# Designing a nanobody against a Celeribacter polymer-forming protein

Target, a polymer-forming protein from Celeribacter: MINLRRVMDEDRVFSESGSYDGLIARDAVVQEGVELRLQGVVGGNLVVKRGALVYLDATVGGAIRNEGGRILPVRVLEAPFLESA

Starting nanobody, numbered sequentially along its chain: QVQLQESGGGLVQAGESLRLSCAASGGTSSIYFMGWFRQAPGKEREFVASILWNGITSYAMDFVKGRFTISRDNSKNTLYLQMNSLKPEDTAVYYCAAGREEVLTSLEEDYDYWGQGTQVTVSS

In silico complex, binder last:
Amino acid sequence: MINLRRVMDEDRVFSESGSYDGLIARDAVVQEGVELRLQGVVGGNLVVKRGALVYLDATVGGAIRNEGGRILPVRVLEAPFLESA
Amino acid sequence: QVQLQESGGGLVQAGESLRLSCAASGGTSSIYFMGWFRQAPGKEREFVASILWNGITSYAMDFVKGRFTISRDNSKNTLYLQMNSLKPEDTAVYYCAAGREEVLTSLEEDYDYWGQGTQVTVSS
């Protein structure tokens, strides 16, 4: 059993491109220019910095804050935003 | 062509609320995301909020401290921006915009269609 006190109550900052699958107890920050595939759970906000690219496959408990990056849904396939007959 | 028409702007006092609407028409089946931008006098246009077709939303960092909410009405191709606890610094022309790519983005260059803007003025 994982001791809840061992889960660091800290923000996670991603300074290198790659993938992450896990629990982030507070905010996740994706630094400038970082390309990240993000899975799992973000307990707080997801902050996406300038030029960052996030393939989002995580549950975000807080808000998504976007400071000049792009966020692409990974699970979602093509459906029009506004359906026409 | 896709056309976007904003409405709901006006003059309000600080602390009040206002809801902006953006009606989308023409060729709308090609739109995968929409958003709001604003431009205060003498400043560059800045991102406010965006929403992806699957309902995921994002907000600009500094002025989205729980005061603004982006949403949409699927049945009418209408985008909303609910603005609560308005402050004089929220005074700006607010623009509705839409894009054809599956992306949640704050970059103006990713938006293909733009409305004419609606003025919001917040007095103290």
């Amino acid at each position: 059993m994982i001791n809840l006190r061992r889960v660091m109550d800290e923000d996670r900052v991603f300074s290198e491109s790659g993938s992450y699958d896990g629990l982030i107890a507070r905010d996740a920050v994706v630094q400038e220019g970082v390309e990240l595939r993000l899975q799992g759970v973000v307990g707080g906000n997801l902050v996406v910095k300038r030029g960052a690219l996030v393939y989002l496959d995580a549950t975000v408990g807080g808000a998504i804050r976007n400071e000049g990056g792009r966020i692409l849904p990974v699970r979602v396939l093509e459906a029009p935003f506004l359906e026409s007959a | 062509q896709v056309q976007l028409q904003e409405s709901g702007g006006g003059l309000v006092q600080a602390g009040e609320s206002l809801r902006l609407s953006c009606a989308a028409s023409g060729g709308t089946s090609s739109i995968y995301f929409m958003g709001w931008f604003r431009q205060a006098p003498g400043k560059e246009r800045e991102f406010v909020a965006s929403i992806l077709w699957n309902g995921i939303t994002s907000y600009a960092m500094d002025f989205v401290k729980g005061r603004f909410t982006i949403s949409r009405d699927n049945s009418k191709n209408t985008l909303y921006l609910q603005m609560n606890s308005l402050k004089p610094e929220d005074t700006a022309v607010y623009y509705c915009a839409a894009g054809r790519e599956e992306v949640l983005t704050s970059l103006e260059e990713d938006y293909d269609y733009w409305g004419q803007g609606t003025q919001v003025t917040v007095s103290s």

Every structure and outcome here comes from a model's prediction, and none from an experiment.

## CDR2 and CDR3 along the target's strands

Round 1. Is the I56->L variant a stronger or weaker binder than the starting design?

Prediction: Stronger, and it becomes the running best. In CDR2, isoleucine only grazes target I64, while leucine brushes both I64 and the target's own L56. Binder W53 also gains contact with target L77. Moving the branch away from the backbone may suit this hydrophobic patch.

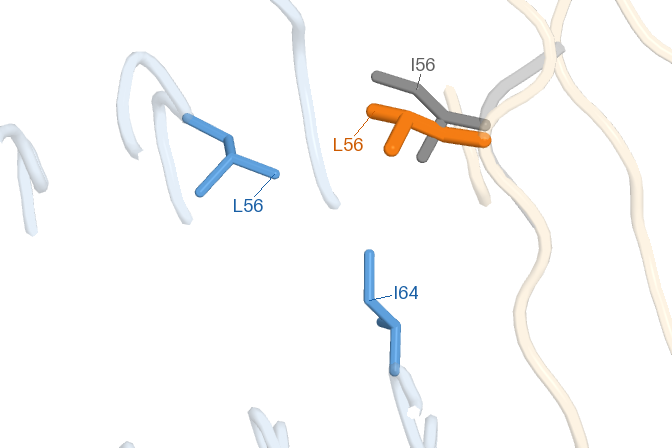
I56->L beside target L56 and I64, with the old side chain gray, the new one orange and target residues blue. The close-ups each come from a single predicted structure, whose polar contacts are dashed; the text follows the consensus of the predictions, so the two can differ.

Round 2. How does S106->T alter the interaction?

Prediction: It is greatly diminished, with no reliable bound pose. This CDR3 serine hydrogen-bonds to target N66 and the backbone of G68. Threonine keeps the hydroxyl and adds only a methyl, so the contacts do not explain the loss.

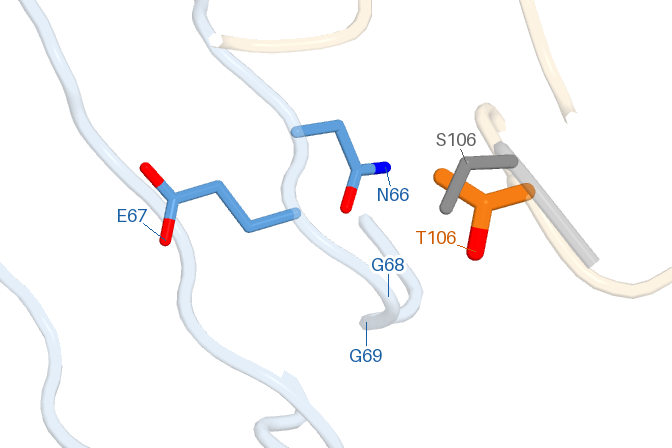
S106->T beside target N66, E67, G68 and G69.

Round 3. What happens to binding with L52->V/S58->G/L107->I?

Prediction: It falls sharply, and the model cannot place the binder confidently. Binder L52 and S58 in CDR2 rest on target P73 and I64, and L107 in CDR3 on target G68 and R70. Shortening or reshaping these side chains may loosen the fit, though their effects cannot be separated.

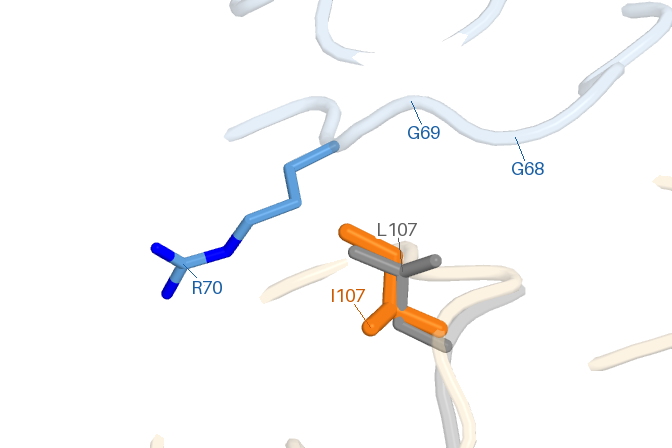
L107->I beside target G68, G69 and R70.

Round 4. How does S30->A/L107->G affect the favourability of binding?

Prediction: It drops steeply, leaving no dependable pose. Binder S30 in CDR1 has no lasting contact, whereas glycine at 107 removes a side chain lying against target G68 and R70. That makes 107 the likelier, but unproven, cause.

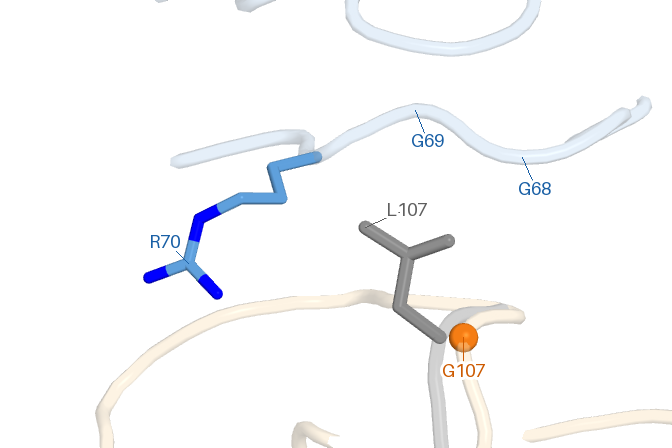
L107->G beside target G68, G69 and R70.

## Around target R70 and I64

Round 5. With I51->L/L56->D/D110->N, would binding get stronger?

Prediction: No, it would be far weaker, with an uncertain pose. Binder I51 in CDR2 only skims target F81. Aspartate at 56 brings charge to a hydrophobic patch, and asparagine at 110 removes the charge behind CDR3's salt bridge from that position to target R70. Either could hurt.

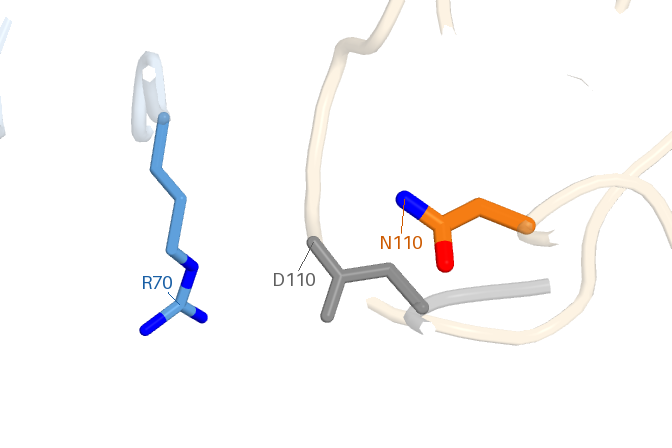
D110->N beside target R70.

Round 6. Is I31->L/L104->I likely to harm binding?

Prediction: Yes, severely, and no clear pose emerges. Binder I31 in CDR1 lies against target F81 and L82. Binder L104 in CDR3 rests on target I71, and its backbone hydrogen-bonds to I71 and N66. Branching nearer that backbone might disturb the pairing.

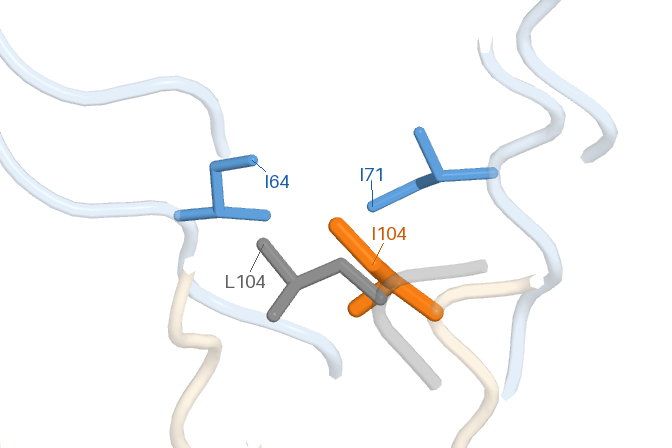
L104->I beside target I64 and I71.

Round 7. Is I31->Y/E102->L/V103->W a stronger or weaker binder than the running best?

Prediction: Much weaker, without a trustworthy pose. In CDR3, E102 sits against target P73 and V103 against R70 and L72. Aromatic rings at binder 31 and 103 may crowd sites occupied by smaller side chains, while 102 loses its charge.

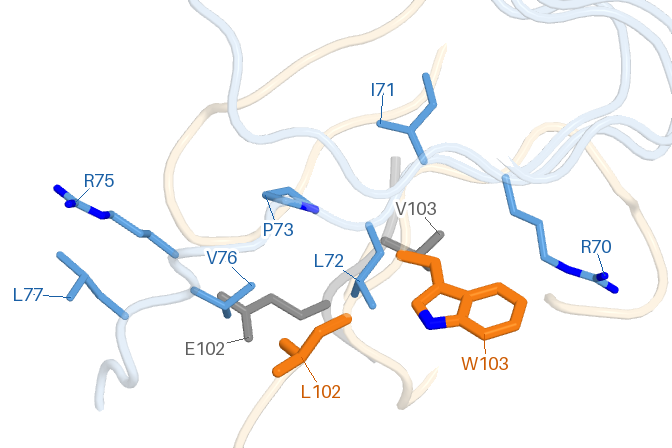
E102->L/V103->W near target R70, L72, P73 and R75.

Round 8. How does S58->D/L107->I/D110->I alter the interaction?

Prediction: It is greatly diminished, and the binder finds no definite placement. The changes put charge beside target I64, reshape the side chain against G68, and remove an acidic partner of R70. Each is a plausible cost.

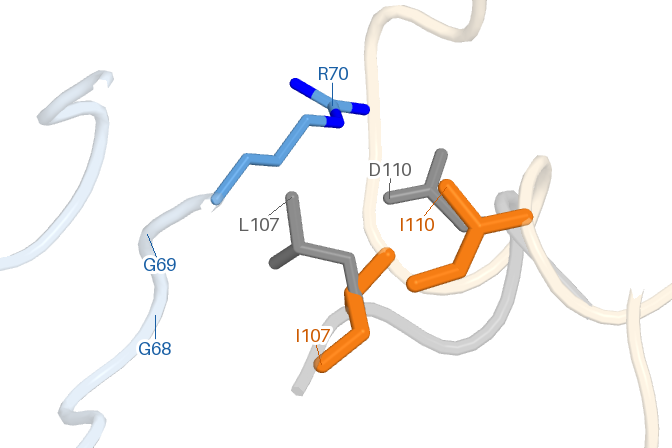
L107->I/D110->I laid onto the earlier pose, beside target G68, G69 and R70.

Round 9. What happens to binding with L56->G?

Prediction: It falls sharply, with no reliable pose. The binder's leucine touches target L56 and I64 only lightly, yet this change stands alone. Glycine may leave the hydrophobic patch uncovered or make CDR2 too flexible.

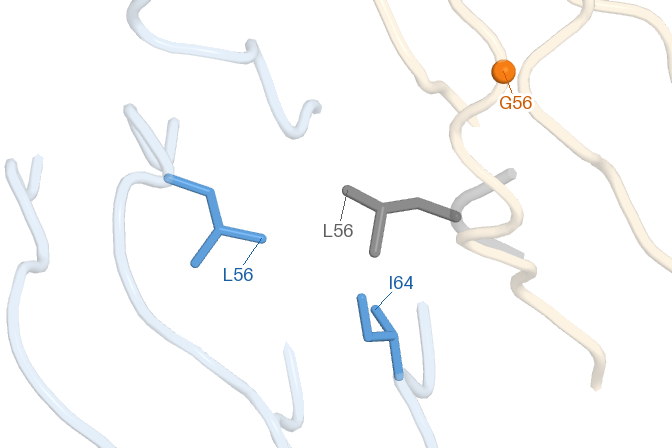
L56->G laid onto the earlier pose, beside target L56 and I64.

Round 10. How does E102->D/L104->G/D110->L affect the favourability of binding?

Prediction: It drops steeply, and the pose is unresolved. CDR3 loses reach toward target P73, a side chain against I71 and a charge facing R70. Glycine can still make backbone hydrogen bonds, but may hold them less firmly.

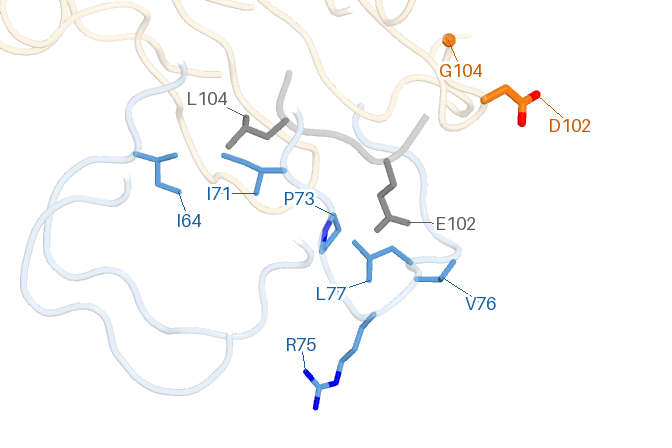
E102->D/L104->G laid onto the earlier pose, near target I64, I71, P73 and R75.

## CDR1 and the target's tail

Round 11. With T28->E/I31->A, would binding get stronger?

Prediction: No, it would weaken. Binder T28 rests on target L82 and hydrogen-bonds to the backbone of E83, while I31 covers F81 and L82. Neither replacement keeps a lasting contact, perhaps because alanine is short and glutamate faces an acidic tail. The pose shifts: binder L56 settles onto target I64, and binder W53 leaves target L77.

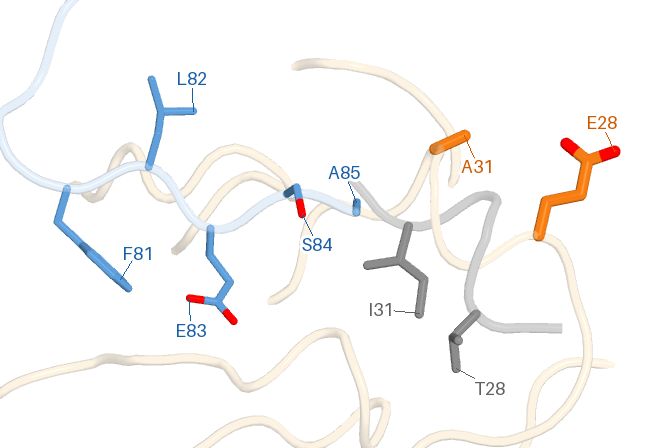
T28->E/I31->A near target F81, L82 and E83.

Round 12. Is L52->N/S58->A likely to harm binding?

Prediction: Yes, severely, leaving no convincing pose. Over in CDR2, a polar amide replaces the leucine against target P73, and the residue against I64 loses its hydroxyl. Proline's nonpolar ring probably suits leucine better, but neither change is tested alone.

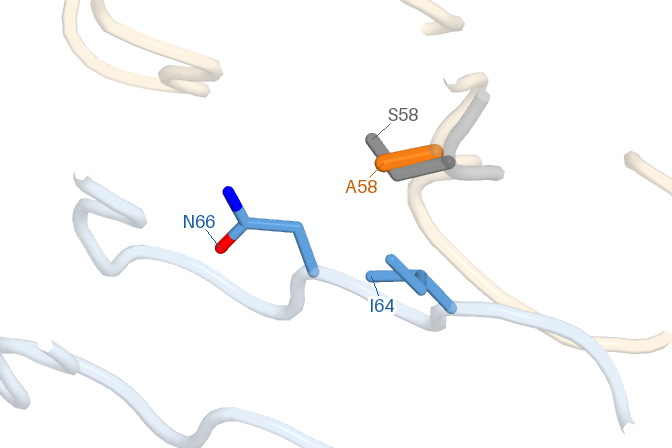
S58->A beside target I64 and N66.

Round 13. Is I31->L/F33->L/D110->S a stronger or weaker binder than the running best?

Prediction: Weaker. Both new CDR1 leucines lose touch with the target's tail, and S110 only grazes target R70, though binder E101 forms a salt bridge there instead. Binder L56 packs more closely on target L56 and I64, but binder W53 and S106 let go of target L77 and N66, respectively. A pose survives with I31->L here, which casts more suspicion on L104->I in round 6.

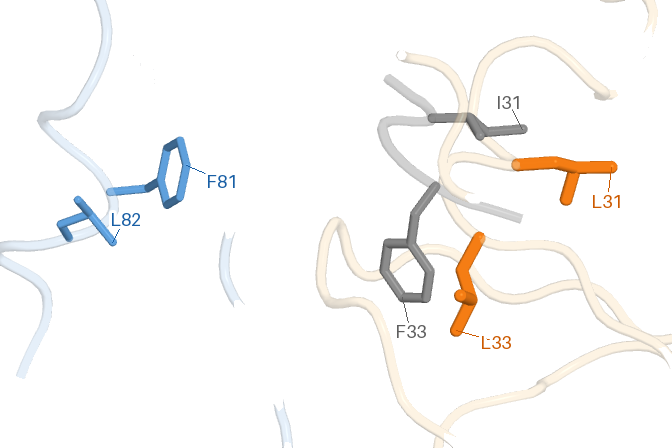
I31->L/F33->L near target F81 and L82.

## The surfaces around target P73 and N66

Round 14. How does F33->L/N54->I/T57->V alter the interaction?

Prediction: It is enhanced, and this variant becomes the running best. In CDR2, N54 only skims target P73, whereas isoleucine packs against it, a plausible hydrophobic gain that is not tested alone. Binder 57 still just brushes target I64, and 33 loses its faint contact with F81.

The pose shifts, bringing binder L56 onto target I64. Binder W53 leaves target L77, and binder S106 loses its hydrogen bond to target N66.

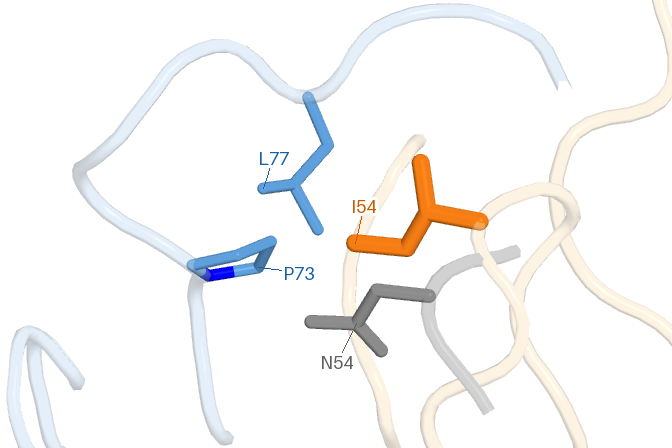
N54->I beside target P73 and L77.

Round 15. What happens to binding with W53->R/S106->T?

Prediction: It goes up, and both changes join the running best. Neither residue at CDR2 position 53 holds a lasting contact. Threonine at 106 nestles against target N66 and G68 without serine's hydrogen bond to G68. Binder L107 loses target G68, and binder E109 its salt bridge to target R70, so the contacts do not explain the gain.

S106->T alone fares very badly in round 2. Its effect seems to depend on context, perhaps the shifted pose or the accompanying arginine.

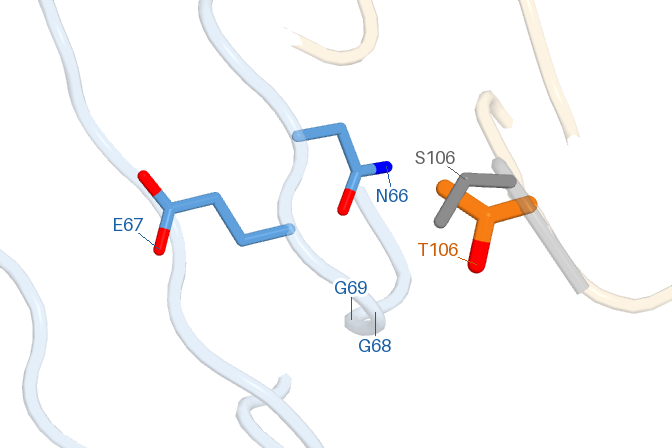
S106->T beside target N66, E67, G68 and G69.

Round 16. How does Y32->I/L52->Y affect the favourability of binding?

Prediction: It drops steeply, with no dependable pose. Binder Y32 in CDR1 has no lasting contact by now, while L52 rests on target P73, where tyrosine may be too bulky. Valine, asparagine and tyrosine at 52 all accompany large losses, though always alongside other changes.

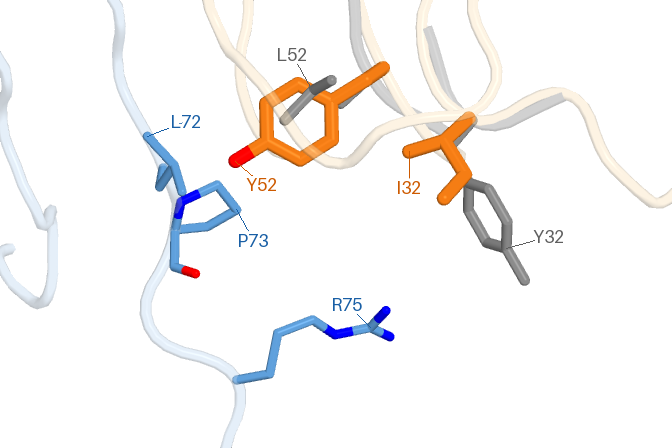
Y32->I/L52->Y laid onto the earlier pose, near target L72, P73 and R75.

## What this target wants

The overall best comes from round 15 and carries F33->L/W53->R/N54->I/I56->L/T57->V/S106->T. It is predicted to bind far better than the start, with a confidently modelled interface.

Final nanobody: QVQLQESGGGLVQAGESLRLSCAASGGTSSIYLMGWFRQAPGKEREFVASILRIGLVSYAMDFVKGRFTISRDNSKNTLYLQMNSLKPEDTAVYYCAAGREEVLTTLEEDYDYWGQGTQVTVSS

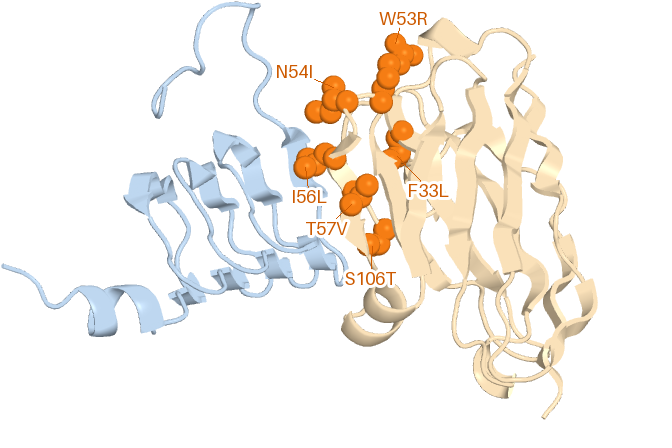
The final complex, with the target pale blue, the binder pale orange and side chains that differ from the start as orange spheres.

The predictions favor backbone pairing along the target's strands: binder Y59 with target I64 and N66, and binder L104 with target I71 and N66. Around these they favor medium-sized hydrophobic side chains, with binder L52 and I54 on target P73, binder L56 on target L56 and I64, and binder V103 on target R70 and L72. Small polar residues suit binder 58, against target I64, and 106, against target N66 and G68, where the choice of serine or threonine depends on context.

They also favor acids facing the target's arginines: binder D62, E102 and D110 pair with target R65, R75 and R70, respectively. Binder K65 adds a framework contact with target A63. CDR1's hold on the target's tail is absent from the final interface.

The clearest thing to avoid is glycine at binder 56. Combined changes also argue against charge at 56 or 58, aromatic bulk at 52 or 103, replacing L104 or L107, and removing the acid at 110.